A histidine near the N-terminus of the tail terminator protein sits on a helix, followed about one turn later by a tyrosine and a glycine, and then by a valine and a glutamate. This helical face, with the loops beside it, was the target site for a 114-residue nanobody. The structures and outcomes described here were all computed rather than measured, and real binding may differ.

Target sequence: MSARHFIYGSMVEDSELLELVGELNPRIFAKKTMTSSKEIHPFIVYKLGNETLEVANEEWEASRQFFQIWVHDYHDSDTGDYETIDKVIERLRKIFYLKNSKEEGVWITNWVETSQDLNDDTLNTLFKYVRFQLIRRAQ

Starting nanobody sequence: DVQLQESGGGLVQAGGSLRLSCAASGSDFPIHKMGWWRQAPGKEREFVARIDRYDNTLLADSVKGRFTISIDSAENTLALQMNRLKPEDTAVYYCFADIDAQYWGQGTQVTVSS

This is the structural model for those sequences.
């Protein structure tokens, strides 16, 4: 079972998220590999944190793992607008609202925090991040 | 590692048909979506078609009614049936798969002659 497959799948299967980040070519990346270009959609980068033991008994173990999602949107001459970023984050919070998956062994996801407004001078983007945890059956 | 292998490209006269295949291997996980993009010389890549693991399909307007996409989920094999081909369909066709990231094949050439 893979937390990465669960996280990526939950995003790429969500039609409302895809409308925001490029329905035909969704810009959702597990690492920062983007080259800059003029894009009309925000992009998403996500990363998993450490997996740690949450609970164990004689029959099974469960682990906890944080994951963080960055939502970037390029600056343009017309706006420094976080509104689109906020829409993406709002949708991500709905996607991962107490989400479970028997197939992936995920018992639940929880929102942890959402960042303040940020910018990346290297990428020339506005961004925010949202952080979740997941609890899943350890193998 | 995930590998995508396209096949079935070639030269065909206008009005003809081709069937492209894409075999996915090396994945321990179900494929969320598979599909095709194409790139004609000097142009940007263009979406052609996709299918998800629940058999929901989406086709570009330019190929709707002429192309059919299907997947054999047991073998992780994607097919694109291309009928009534036009010279404008000439391109390199790339397979993609959404698994735990997006993966791409190396492409197969389709050439439609007048």
């Amino acid at each position: 079972m893979s937390a990465r497959h669960f996280i990526y799948g939950s995003m790429v299967e969500d039609s409302e998220l895809l409308e925001l980040v490029g329905e035909l070519n969704p810009r959702i990346f597990a690492k920062k590999t983007m080259t800059s270009s003029k894009e009309i959609h925000p992009f998403i980068v996500y990363k998993l944190g450490n997996e740690t033991l949450e609970v164990a008994n004689e029959e099974w173990e469960a682990s906890r793992q944080f994951f963080q999602i960055w939502v970037h949107d390029y600056h343009d001459s017309d706006t420094g607008d976080y509104e689109t970023i906020d829409k993406v984050i709002e949708r991500l919070r709905k996607i991962f609202y107490l989400k479970n998956s028997k197939e992936e062994g995920v018992w639940i996801t929880n929102w942890v925090e959402t960042s303040q407004d940020l910018n990346d001078d290297t990428l020339n983007t506005l961004f925010k991040y949202v952080r979740f945890q997941l609890i899943r059956r350890a193998q | 590692d995930v590998q995508l292998q396209e096949s079935g490209g070639g030269l065909v006269q206008a009005g003809g048909s081709l069937r492209l295949s894409c075999a996915a291997s090396g994945s321990d996980f179900p494929i969320h979506k598979m599909g095709w993009w194409r790139q004609a010389p000097g142009k940007e890549r263009e979406f052609v078609a996709r299918i998800d693991r629940y058999d929901n399909t989406l086709l570009a307007d330019s190929v709707k009614g002429r192309f059919t996409i299907s997947i054999d989920s047991a073998e992780n094999t994607l097919a694109l049936q291309m009928n009534r081909l036009k010279p404008e369909d000439t391109a390199v066709y790339y397979c993609f798969a959404d698994i735990d990231a997006q993966y791409w094949g190396q492409g197969t050439q389709v050439t439609v002659s007048s």

Residues are numbered sequentially along each chain, not by an antibody scheme. In the starting model, the binder's CDR1 lay along the helix from target H5 to E13, while CDR3 met target R4, H5, Y8 and Y46. Arginines in CDR2 paired with target glutamates, and framework residues W37 and F47 rested on the target loop around L24. Each candidate carried one mutation and was compared with the baseline, the best design up to that point.

## Candidate 1: I99V

I99V shortened a CDR3 isoleucine that only grazed target H5 and Y8. The prediction was that it left binding about unchanged, and the starting design remained the baseline. Valine made the same glancing contacts, so the missing methyl group had probably contributed little.

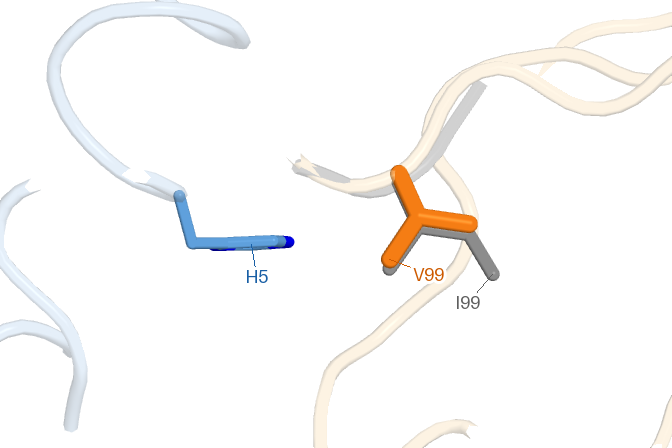
I99V beside target H5, with the old side chain in gray, the new one in orange and the target in blue. The close-ups each come from a single predicted structure, whose polar contacts are dashed; the text counts only contacts that most of the models share.

## Candidate 2: F29L

F29L replaced a CDR1 phenylalanine that lay against target M1, S2 and H5. The bottom line was improved predicted binding, and this candidate became the baseline. Leucine kept S2 and H5 but gave up M1. A smaller side chain may have fitted more easily at the start of the helix, although the contacts alone did not explain the gain.

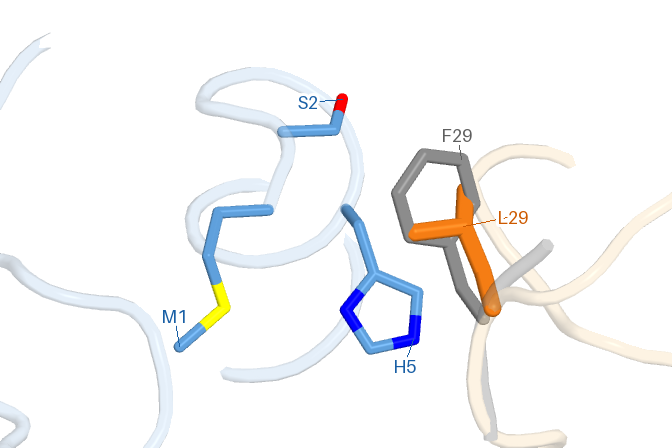
F29L with target M1, S2 and H5.

## Candidate 3: K33N

K33N changed a CDR1 lysine that hydrogen-bonded to the backbone of target V12. Mutated this way, the binder was expected to bind about as strongly as before, and the baseline stood. Asparagine made the same bond, and binder L58 gained contact with target E23. A neutral hydrogen-bond donor apparently served as well as a charged one.

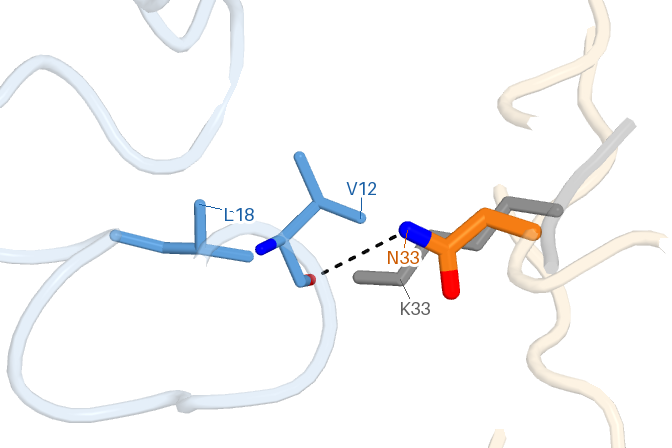
K33N near target V12 and L18.

## Candidate 4: H32F

H32F altered a CDR1 histidine that covered target H5, G9, V12 and E13 and hydrogen-bonded to H5 and E13. With H32F in place, the binder was predicted to outbind the baseline, and the mutation was carried forward alongside F29L.

Phenylalanine lost the hydrogen bonds but covered the same residues, and binder D98 now also reached target V12. Because glycine has no side chain, G9 leaves a shallow hollow on the helix. A nonpolar ring probably filled it well, without the cost of stripping water from histidine's nitrogens.

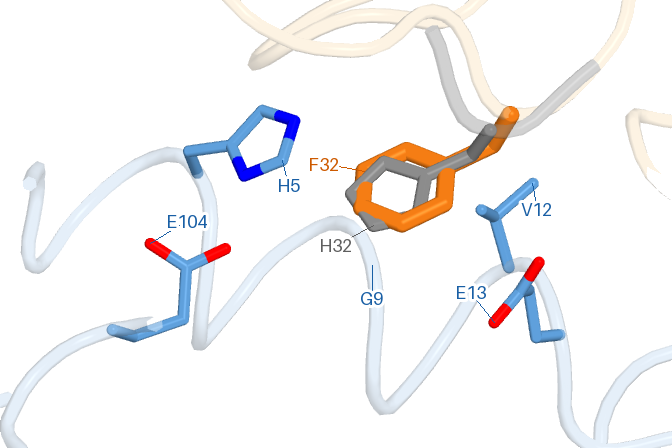
H32F with target H5, G9, V12, E13 and E104.

## Candidate 5: D98G

D98G removed the side chain of a CDR3 aspartate that hydrogen-bonded to target Y8 and leaned on Y8 and V12. It left the design a far weaker predicted binder and was discarded. The model could no longer place the nanobody reliably. Glycine presumably left this patch uncovered, and may also have loosened the loop.

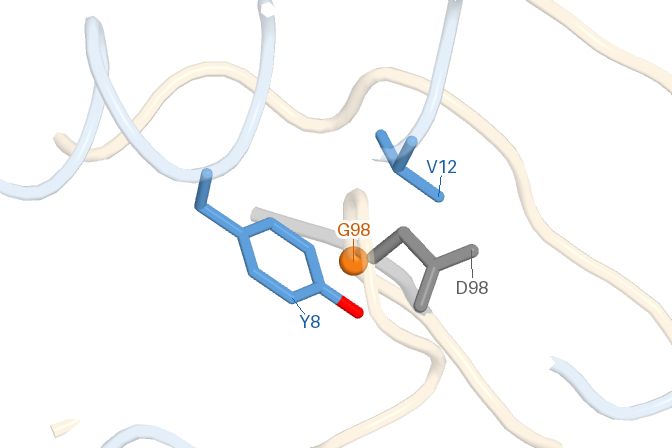
D98G laid onto the earlier design's pose, with target Y8 and V12.

## Candidate 6: L58W

L58W enlarged a CDR2 leucine that just brushed target L24. The prediction was that it weakened binding, so the baseline was kept.

Tryptophan found no consistent contact with the target. Binder Q102 gained a hydrogen bond to target N25, but binder W37 lost target L24, R50 lost its salt bridge to target E23, and D98 lost target V12. The bulky ring may have shifted how the nanobody sat against the loop.

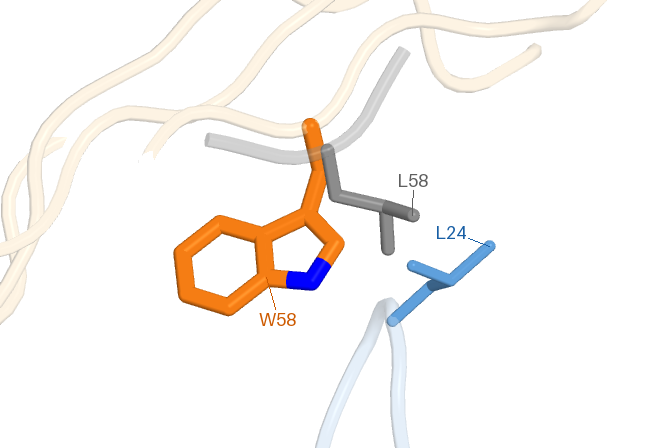
L58W near target L24.

## Candidate 7: P30Y

P30Y replaced a CDR1 proline that rested on target H5 and hydrogen-bonded to it through the backbone. The bottom line was much poorer predicted binding, and proline stayed. Tyrosine lay against target M1 instead of H5, while neighbouring binder L29 lost target S2 and H5. This stretch of CDR1 seemed to have slipped off the histidine.

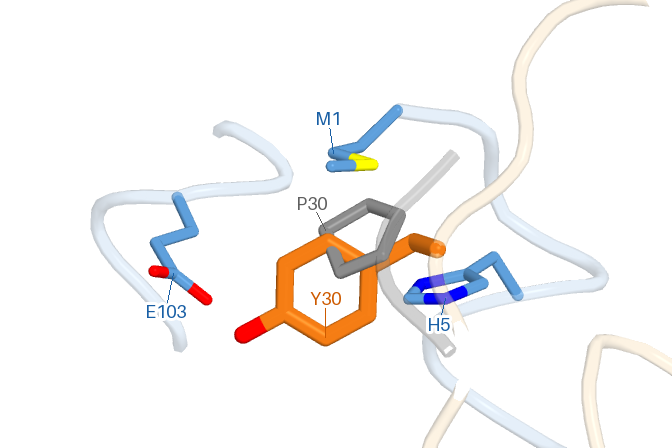
P30Y with target M1, H5 and E103.

## Candidate 8: Y103R

Y103R changed the binder's tyrosine at the end of CDR3, which had no lasting contact with the target. So mutated, the binder was expected to bind less strongly, and the change was dropped.

Arginine made no lasting contact either, yet binder D98 lost target V12 and binder D100 lost target H5. The effect was probably indirect, with tyrosine helping to hold CDR3 in shape.

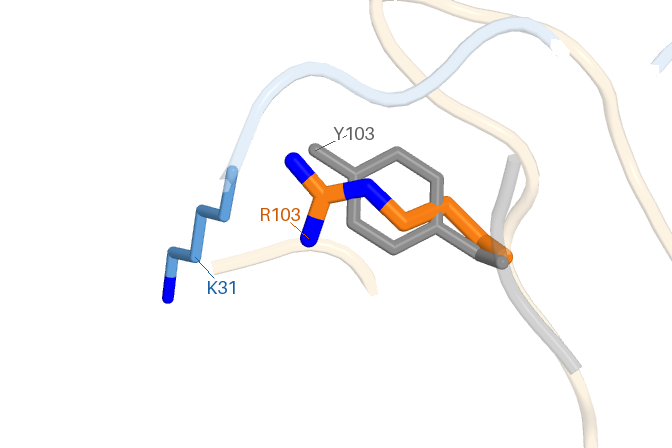
Binder mutation Y103R, shown with target K31.

## Candidate 9: R53F

R53F put an aromatic ring in place of a CDR2 arginine that formed a salt bridge with target E13. With R53F in place, the binder was predicted to fall far short of the baseline, which was retained. No dependable binding pose emerged. Phenylalanine cannot pair with a carboxylate, and it probably left the acidic patch of target E13 and E103 without a partner.

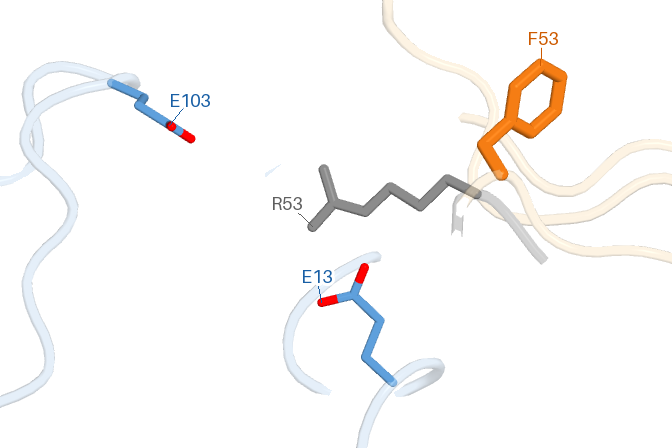
R53F with target E13 and E103.

## Candidate 10: R53N

R53N exchanged the same arginine, the partner of target E13, for a small polar residue. It left the design a much weaker binder in the model and was set aside. The pose was again uncertain. Polarity alone appeared insufficient, since asparagine can donate hydrogen bonds but has neither the reach nor the charge of arginine.

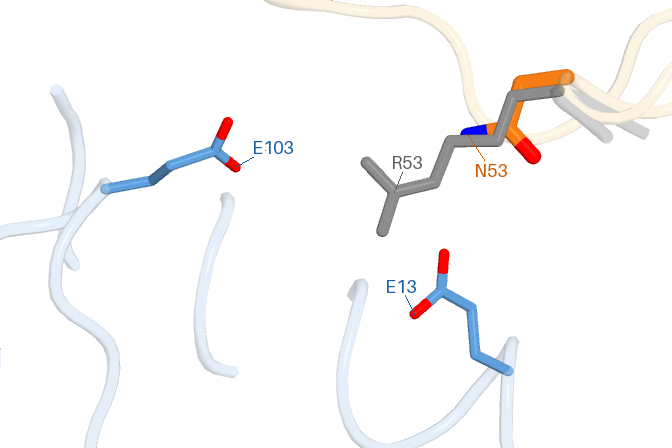
R53N beside target E13 and E103.

## Candidate 11: P30N

P30N returned to the CDR1 proline that sat on target H5 and bonded to it through the backbone. The prediction was that this mutation weakened binding, and the baseline held.

Asparagine preserved both interactions with H5, touched target M1 and hydrogen-bonded to target E103. As with tyrosine, however, binder L29 lost target S2 and H5. The new contacts apparently did not make up for disturbing the neighbouring part of the loop.

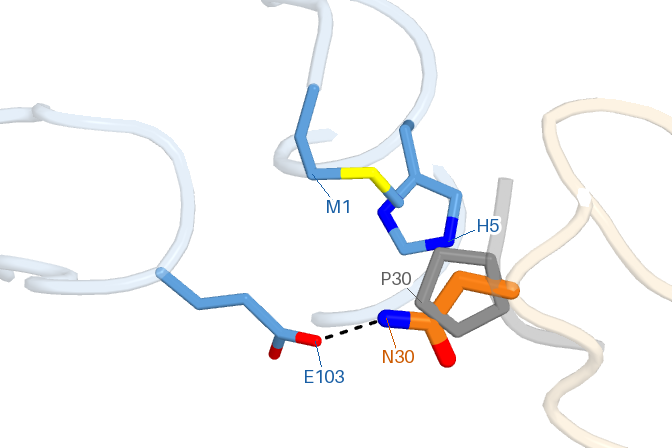
P30N with target M1, H5 and E103.

## Candidate 12: F32K

F32K placed a lysine where the CDR1 phenylalanine covered target H5, G9, V12 and E13. The bottom line was far poorer predicted binding, and phenylalanine was kept. The model settled on no trustworthy pose. Although target E13 offered an opposite charge nearby, a narrow, flexible chain was probably a poor substitute for a flat ring over G9 and V12.

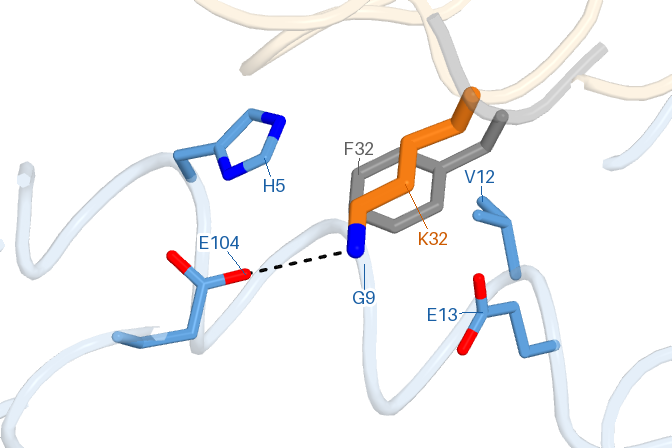
F32K with target H5, G9, V12, E13 and E104.

## Candidate 13: F32N

F32N swapped the same ring, lying along the helix from target H5 to E13, for a short amide. With this mutation the binder was expected to bind much less strongly, so the baseline was unchanged. Its placement was likewise unreliable. Histidine and phenylalanine had both supported a pose while lysine and asparagine had not, suggesting that ring shape mattered more here than hydrogen bonding.

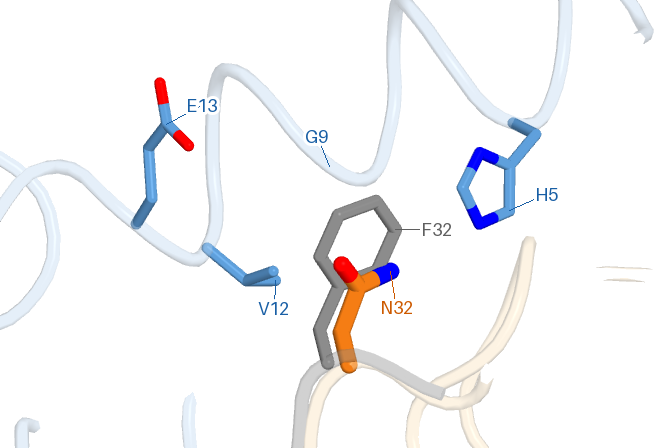
F32N with target H5, G9, V12 and E13.

## Candidate 14: D98L

D98L replaced the CDR3 aspartate that hydrogen-bonded to target Y8 and touched Y8 and V12. With D98L in place, the binder was predicted to outbind the baseline by a wide margin. This candidate, which also carried F29L and H32F, became the new baseline.

Leucine gave up the hydrogen bond but lay against both Y8 and V12, and binder Q102 gained a hydrogen bond to target N25. Leucine resembles aspartate in shape, so it could probably cover this largely nonpolar patch without burying a charge. Glycine had removed the charge too, but offered no cover. The Q102 bond was a less convincing explanation, having also appeared with L58W.

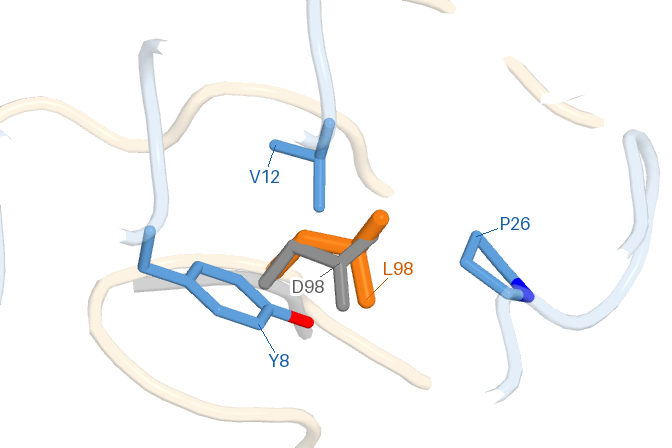
D98L with target Y8, V12 and P26.

## Candidate 15: R53H

R53H changed the CDR2 arginine, which in this baseline formed salt bridges with both target E13 and E103. It left the design a far weaker predicted binder, and arginine was retained. Histidine hydrogen-bonded to E13 but made neither salt bridge. Together with the phenylalanine and asparagine results, this suggested that the site needed a long side chain with a full positive charge.

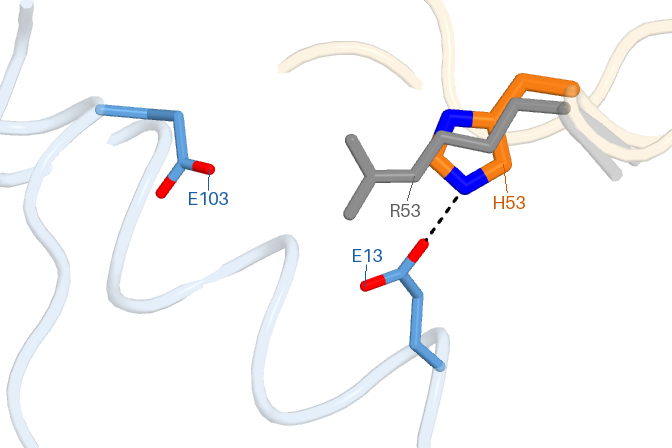
R53H with target E13 and E103.

## Candidate 16: K33Y

K33Y substituted tyrosine for the CDR1 lysine that hydrogen-bonded to the backbone of target V12. The prediction was that it weakened binding greatly, and it was not adopted.

Tyrosine lost the bond and only skimmed target V12 and L18. Binder F32 and L98 picked up target Y8 and P26, respectively, but the salt bridges from binder R50 to target E23 and from binder R53 to target E103 disappeared. Since neutral asparagine had been tolerated, the ring's bulk and the lost bond were likelier causes than the lost charge.

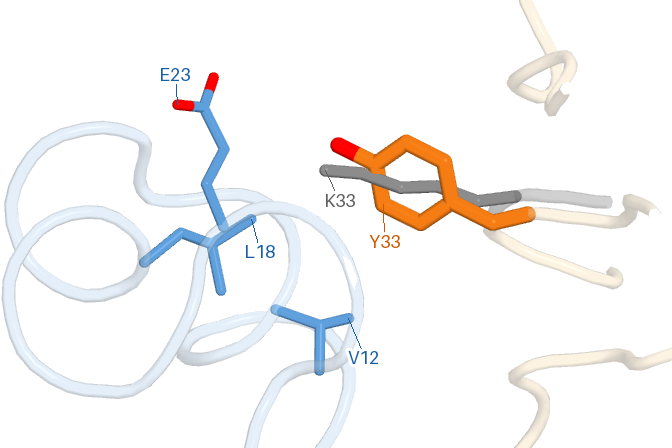
K33Y with target V12, L18 and E23.

## Candidate 17: L29S

L29S shrank the CDR1 leucine, whose contact in this baseline was with target H5. The bottom line was predicted binding essentially unaffected, so leucine stayed. Serine still touched H5, and binder P30 gained target M1. With leucine preferred to phenylalanine and serine matching leucine, this position appeared not to need a large hydrophobic group.

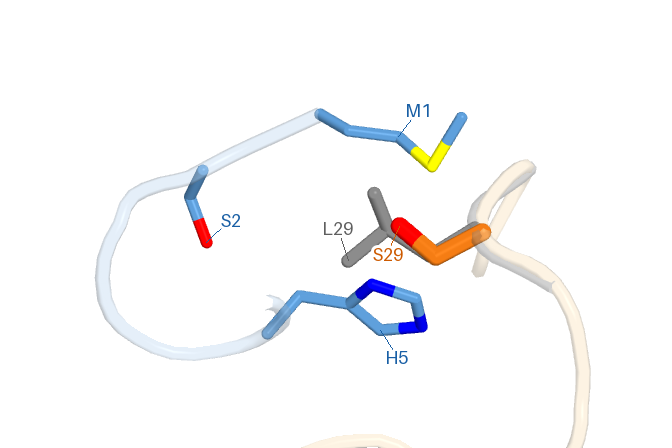
L29S with target M1, S2 and H5.

## Candidate 18: P30W

P30W put tryptophan in place of the CDR1 proline, which still rested on target H5 and made its backbone hydrogen bond. Mutated this way, the binder was expected to bind about as strongly as the baseline, which remained in place.

Tryptophan kept both interactions with H5 and extended to target E103 and E104. Unlike tyrosine and asparagine, it did not dislodge binder L29. Keeping the loop seated on H5 therefore seemed more important than side-chain size, although tryptophan was tested on a later baseline, which may also have mattered.

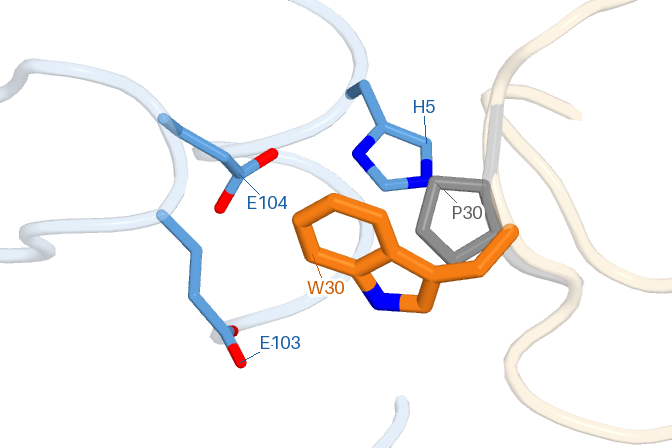
P30W with target H5, E103 and E104.

## The final design

The best design overall was candidate 14, combining F29L, H32F and D98L. It was predicted to bind far better than the starting nanobody, and its interface was modelled with confidence.

Final nanobody sequence: DVQLQESGGGLVQAGGSLRLSCAASGSDLPIFKMGWWRQAPGKEREFVARIDRYDNTLLADSVKGRFTISIDSAENTLALQMNRLKPEDTAVYYCFALIDAQYWGQGTQVTVSS

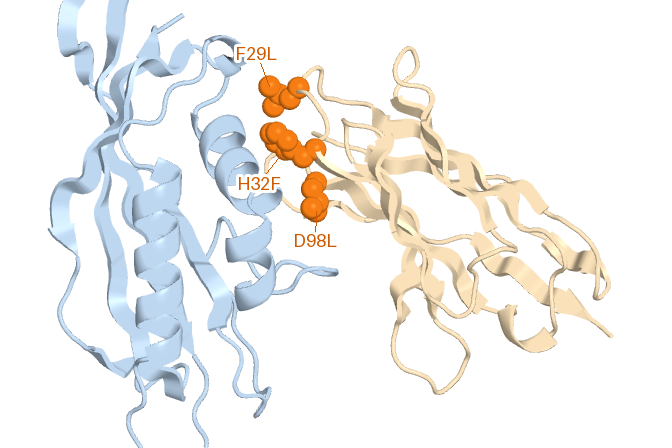
The whole final complex, with the target in pale blue, the binder in pale orange and the side chains that differ from the start as orange spheres.

The predictions favored nonpolar cover along the target helix: a phenylalanine ring at binder position 32 over target G9 and V12, and leucine at position 98 against target Y8 and V12. Both were preferred to the original hydrogen-bonding residues. Beside this patch, the acidic pair of target E13 and E103 favored arginine at binder position 53, and position 33 suited lysine or asparagine bonded to the backbone of target V12.

At target H5, the models favored an undisturbed CDR1, with proline or tryptophan at binder position 30 and leucine or serine at 29. Binder W37, F47, R50 and Q102 met the target loop from E23 to N25, while D100 met target R4, H5 and Y46, though none of these binder residues was mutated to test its contribution.

The predictions argued against lysine or asparagine at binder position 32, glycine at 98, uncharged replacements at 53, tyrosine or asparagine at 30, and bulky rings at 33 or 58. They also favored keeping binder Y103, which seemed to support the interface without consistently touching the target.